# A nanobody interface on a bacterial GIY-YIG nuclease

The surface covered by this nanobody combined a helix, several strands and their adjoining loops on a bacterial GIY-YIG nuclease family protein. All structures were modelled, and every effect on binding was a computational judgement of the predicted interface, with nothing measured.

Target sequence: MGDLAERTVRLAGNSGNRYEFALYPLEHRFVHTRDAVYVVGRLNQREAGEADFEPLFVSQTGLLAERINEHRRNGCFNADEATHVGVYTVLSEPLRIAIVNDLIKRHAPRCPGLERCGACRFA

Starting nanobody: QVQLQESGGGLVQPGGSLRLSCAASGRTISNYLASWFRQAPGKEREFVAVAFSGSSSLFYADSVQGRFTVSRDDAKNTVYLQMNSLKPEDTAVYYCAIEVVTPSGYNELYWGQGTQVTVSA

A model of the two together, with the target as the first chain:
Amino acid sequence: MGDLAERTVRLAGNSGNRYEFALYPLEHRFVHTRDAVYVVGRLNQREAGEADFEPLFVSQTGLLAERINEHRRNGCFNADEATHVGVYTVLSEPLRIAIVNDLIKRHAPRCPGLERCGACRFA
Amino acid sequence: QVQLQESGGGLVQPGGSLRLSCAASGRTISNYLASWFRQAPGKEREFVAVAFSGSSSLFYADSVQGRFTVSRDDAKNTVYLQMNSLKPEDTAVYYCAIEVVTPSGYNELYWGQGTQVTVSA
């Protein structure tokens, strides 16, 4: 099972920068671990064929595959709200942290059940 | 392989200016994410500025916003950091970093050797 994304979406940060995230279905099993900023959110289809992605949770990790599995074990994903994981690969951790802050400032993402989602603590 | 060489550091008084350069060799860097980081004694390396590839988008740490400007000259394969209104807390070794996406979809990160900037009265 490869790590090919279904599509990409661009999310703007508070700075005005746009970040192109590769979107994977929430059930996707990552084959390779990655250094990434990631977003968990809902991809909504509009009547005109346009799609719109609502970020619900934004974080970063040097171990994406392991982090997503941890979220699953902790029950962090609500299938009635979240549909996809967006991934933006960045190797530099300080830069990943800066990007996460930029996105959080713009989107103020919701994180359902903070006690059930360890990575939500910084949101 | 990519090799990065920073230059332009030195000793400067508070309120002064310096321009750092980061010359790349071994590969054209125009399509790559180019960043500046710094590390003060006893502290962890921190983000300063980034120029995103393929666009004019620039992003700065809050501590340098409005004082520092990152730019790139792709014809010269070089990235710059213009530092104005320097303060003693800007004292650090400054590093250039280039991040490239491999064919497998993973990134590679290349660091320069660093250049010292010292801001003292």

Residues are numbered sequentially along each chain, without an antibody numbering scheme. At the outset, binder F37, F47, V50 and F59 lay along the target helix that includes P94, L95 and A98. The binder's CDR2 loop also reached target N17 and Y19, while CDR3 ran beside target T89 to S92. Each variant carried changes to the binder and was compared with the reference, the best design up to that point.

## Position 35 and the loops around it

The first variant was S35→F + F52→T + E99→M + N107→S. In CDR1, S35 had grazed target L95, and in CDR2, F52 had rested against target N17 and Y19. The CDR3 residues E99 and N107 had hydrogen bonded to the target backbone at L91 and T89, respectively. Predicted affinity was lower, and the binder could not be placed reliably. Losing an aromatic contact or altering the backbone partners could each have contributed.

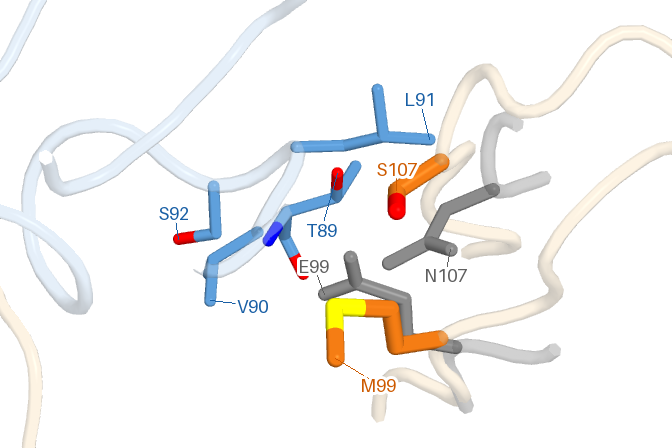
N107→S and E99→M beside target T89 to S92, with old side chains in gray, new ones in orange and target residues in blue. In every panel, a dashed line is a polar contact in that particular model; the text follows the consensus of the predictions, so the two can differ.

S35→L alone replaced the small serine at the edge of target L95. It was predicted to be damaging and gave no dependable binding orientation. Two leucines might seem natural partners, but the binder may have lacked room for the larger side chain.

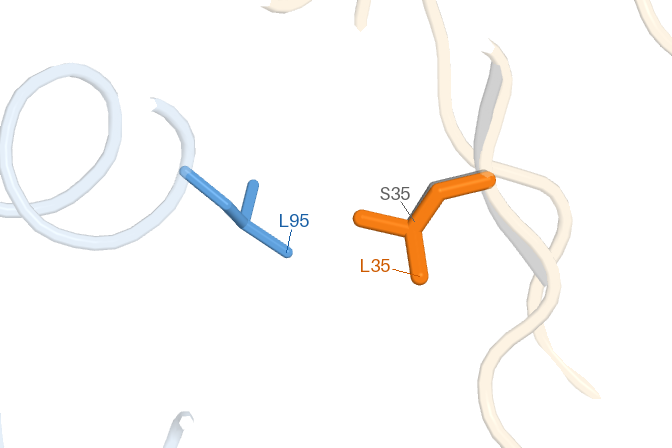
S35→L near target L95.

F52→Q + F59→S + Y106→N + L109→I altered CDR2 and CDR3 together. Besides F52's contacts, it involved those of F59 with target S15, A98 and D102, Y106 with target H32 and R34, and L109 with target L91 and S92. Predicted affinity fell, and the modelled complex was uncertain. Exchanging three aromatic rings for smaller polar groups probably removed useful packing, although no single change could be blamed.

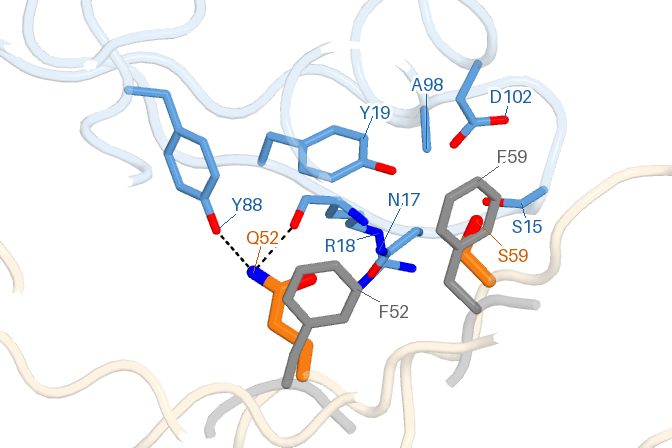
F59→S and F52→Q with target S15, N17, Y19, A98 and D102.

Next came S35→G + L58→F + E99→Y + Y106→F. S35 and the CDR2 residue L58 had only brushed target L95 and N17, respectively, whereas E99 had lain against target V90 and L91, and Y106 against target H32 and R34. The combination was predicted to be damaging, with no trustworthy placement. One possibility was that a bulky tyrosine could not reproduce glutamate's bond to the target backbone.

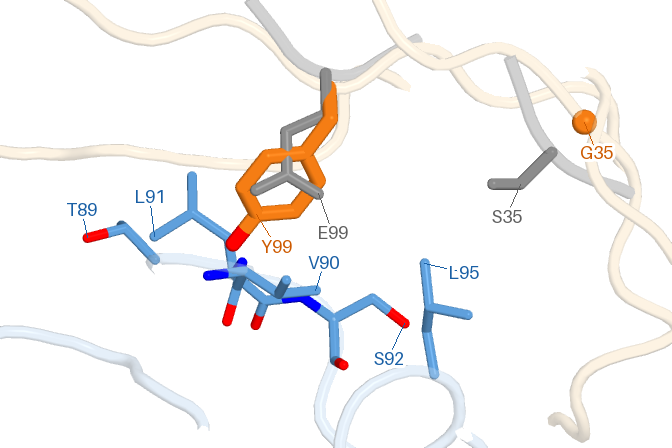
E99→Y and S35→G with target T89 to S92 and L95.

## CDR2 and the target helix

L33→D + S35→G + L58→S + F59→Q changed three light contacts, with target Y88, L95 and N17 in that order, along with F59's contact with the helix. The variant had lower predicted affinity and no well-defined docking position. Polar groups may have been poor substitutes for hydrophobic ones here, particularly a charged aspartate at CDR1 position 33.

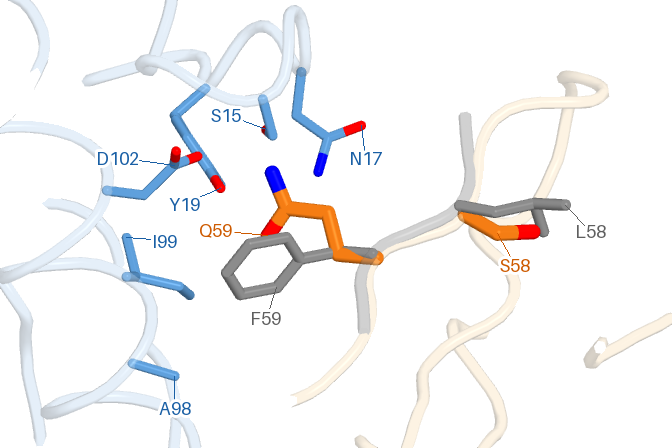
F59→Q and L58→S with target S15, N17, A98 and D102.

In S35→A + F59→A + G105→R + Y106→K, the first two positions had faced the target helix, while G105 had skimmed target R34 and Y106 had leaned on it. These changes were predicted to be damaging, and the binder's position was unresolved. Alanine could not cover the area of a phenyl ring, and two new positive charges near an arginine might have added repulsion.

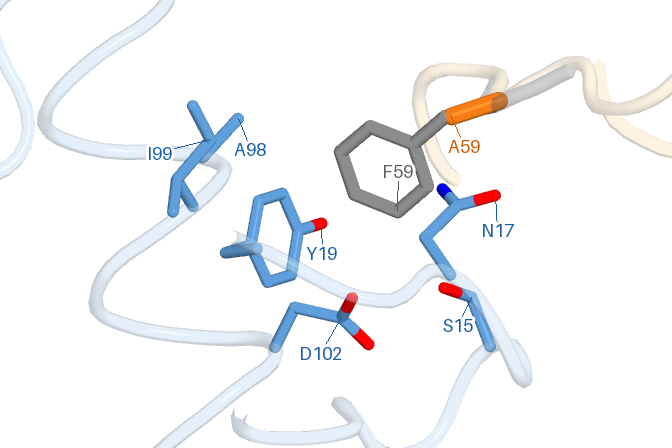
F59→A with target S15, A98, I99 and D102.

L33→N + S57→V + L58→V involved only peripheral contacts, L33 with target Y88 and the other two with target N17. Predicted affinity was again lower, without a reliable model of the complex. Such faint contacts did not explain the result, though valine at 57 would have lacked serine's hydroxyl for bonding to an asparagine.

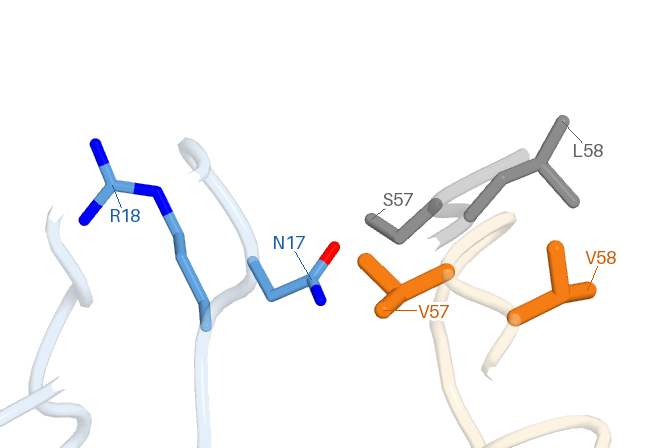
S57→V and L58→V beside target N17 and R18.

S35→D put a negative charge where serine had just reached target L95. The change was predicted to be damaging and left the binding orientation in doubt. Burying a carboxylate beside leucine is generally costly. Together with S35→L, this suggested a site sensitive to both bulk and charge.

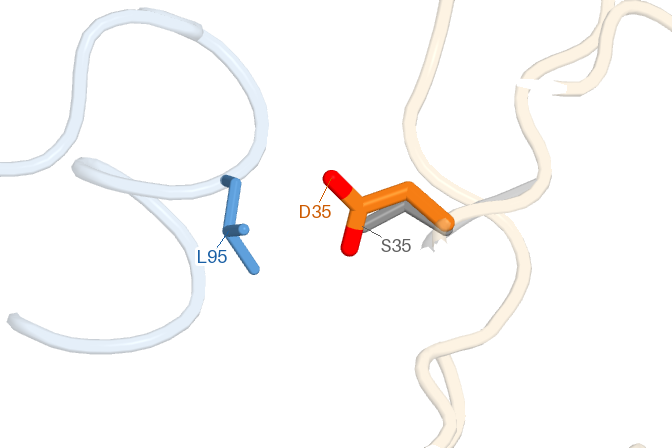
S35→D near target L95.

## CDR3 and CDR1 beside the target strands

Y106→N, previously part of a combination, was now made alone, removing the ring that lay against target H32 and R34. Predicted affinity was higher, and this variant became the reference. N106 kept no consistent contact with the target, so no new interaction explained the gain. The shorter polar side chain may have let CDR3 settle more easily. The earlier combination had evidently concealed a useful change.

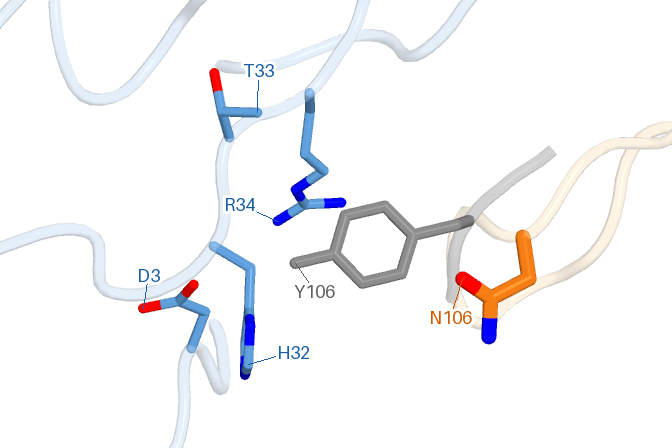
Y106→N with target H32, T33 and R34.

L33→I swapped a leucine, then in light contact with target Y88 and L95, for its isomer. It was predicted to be advantageous and was carried forward. Isoleucine made the same light contacts, while binder S55 gained a hydrogen bond to target N17. Any benefit was probably indirect, perhaps a small adjustment of the neighbouring loops.

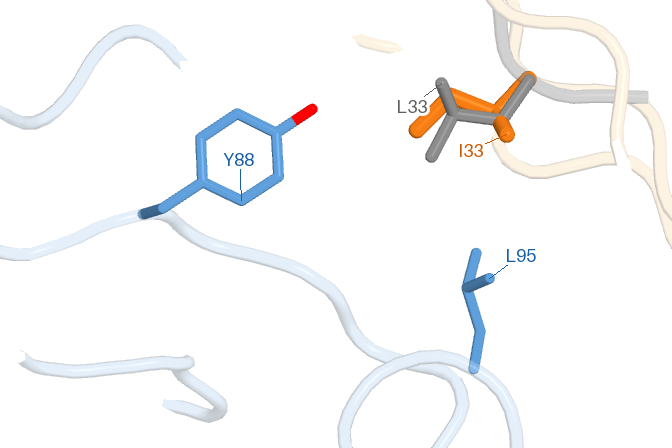
L33→I with target Y88 and L95.

L58→T + P103→I + S104→T changed one CDR2 and two CDR3 residues, none of which consistently touched the target in the reference. Predicted affinity rose, and all three changes were kept. I103 now lay across the target strand residues T8, E20 and A22, while T58 brushed target S15 and T104 brushed target R34. Elsewhere, binder F47, V101 and N107 gained contact with target P94, Y88 and T89, respectively. Isoleucine's branched hydrocarbon could plausibly cover the nonpolar parts of the strand side chains, but its contribution was not isolated.

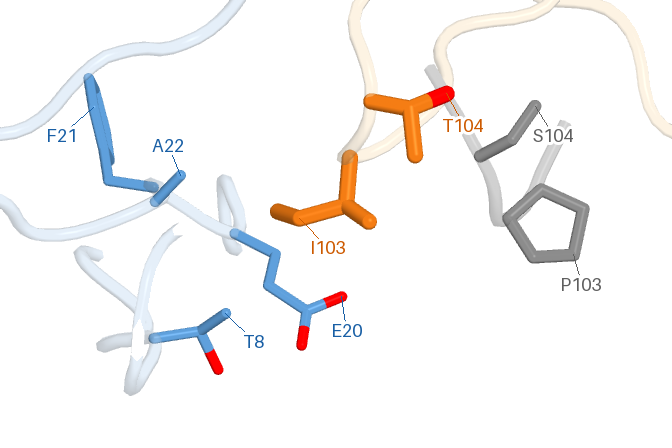
P103→I and S104→T with target T8, E20, F21 and A22.

## The CDR2 turn and the central contacts

G54→S added a side chain at a CDR2 position with no lasting target contact. The change was predicted to be tolerated, and the reference stayed as it was. S54 also stayed clear of the target. Contacts of binder F47 with target P94, V101 with target Y88 and I103 with target T8 dropped away, suggesting that these were not individually decisive.

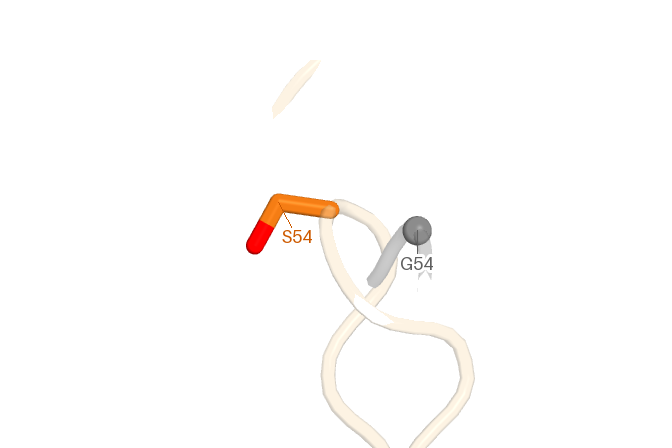
G54→S, with no target residue close enough to be drawn.

I33→L restored the original leucine where isoleucine had grazed target Y88 and L95. Predicted affinity was essentially unchanged, so I33 was retained. Leucine made fuller contact with target L95 to no apparent benefit. Isoleucine's earlier advantage may therefore have depended on the surrounding sequence.

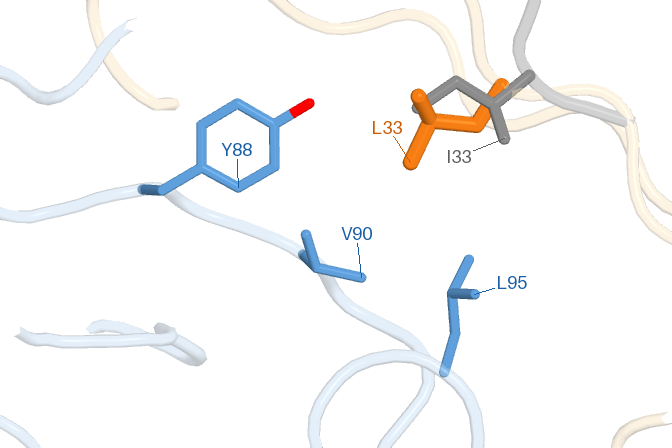
I33→L with target Y88, V90 and L95.

S53→P + G54→S + S55→P + V100→L rebuilt the CDR2 turn and altered one CDR3 residue. Of the four, only S55 had touched the target, by now just lightly at N17. The set was predicted to be advantageous and became the reference. None of the new residues made a persistent target contact, leaving the gain unexplained by direct interactions. Prolines restrict the backbone and may have held CDR2 in a suitable shape, although L100 could also have contributed.

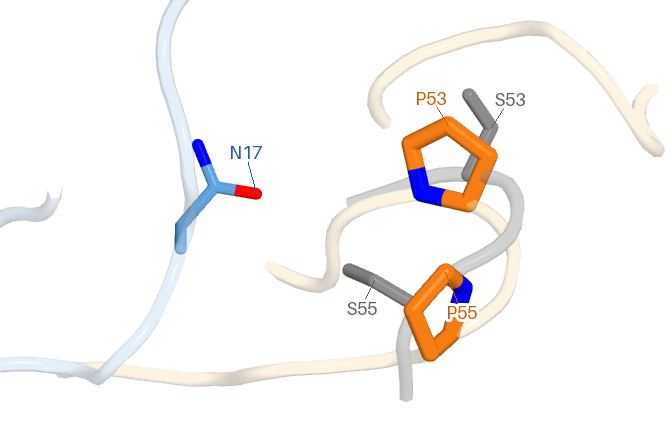
S55→P and S53→P near target N17.

S35→T + S57→R + E99→Q was made on this new reference. There, S35 grazed target L95, S57 hydrogen bonded to target N17, and E99 bonded to the backbone of target L91 and S92. Predicted affinity was lower, and the changes were discarded. T35 kept the light contact, R57 lay against target G16 and N17 without the hydrogen bond, and Q99 kept the bond to L91 but not to S92. Binder N107 also lost its bond to target T89, and L109 its contact with target S92. A weakened hydrogen bond network was the likely cause, though the three changes could not be separated.

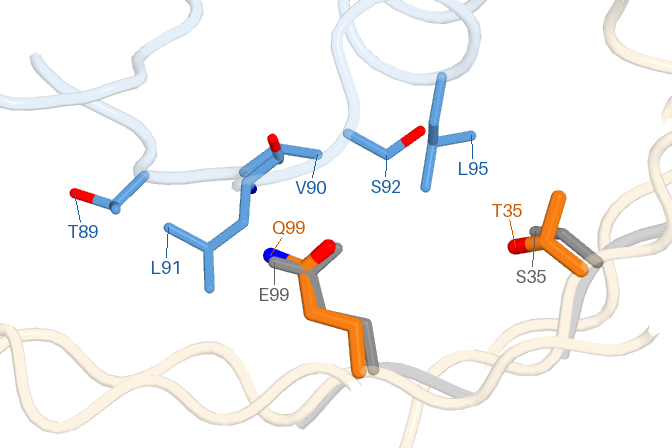
E99→Q and S35→T with target T89 to S92 and L95.

## What the target asks of a binder

The best design carried L33→I + S53→P + G54→S + S55→P + L58→T + V100→L + P103→I + S104→T + Y106→N. Its predicted affinity was far higher than that of the starting nanobody, and its interface was modelled with confidence.

Final nanobody: QVQLQESGGGLVQPGGSLRLSCAASGRTISNYIASWFRQAPGKEREFVAVAFPSPSSTFYADSVQGRFTVSRDDAKNTVYLQMNSLKPEDTAVYYCAIELVTITGNNELYWGQGTQVTVSA

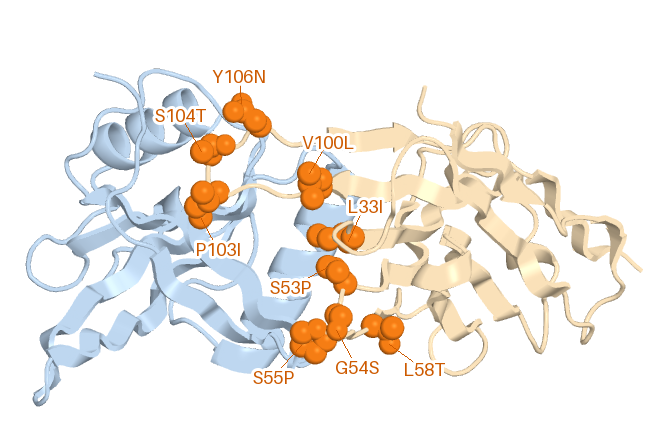
The whole final complex, with the target in pale blue, the binder in pale orange and side chains that differ from the start as orange spheres.

The predictions favored hydrophobic cover for the target helix, supplied by binder F37, F47, V50 and F59, with F52 against target N17 and Y19. In CDR3, nonpolar V101, I103 and L109 met target Y88, the T8/E20/A22 patch and L91/S92, respectively. Polar side chains supplied the hydrogen bonds: binder E99 and N107 to the target backbone at T89, L91 and S92, and S57 to target N17. Support for these positions came from modelled contacts and combined changes, as none was tested alone.

The predictions also favored asparagine over tyrosine at binder position 106, a hydrophobic residue at 33, and the set of changes that brought prolines into CDR2. They argued against leucine or aspartate at 35, where no variant improved on serine, and against combinations that removed F52 or F59 or replaced the hydrogen bonding side chains at 57, 99 and 107.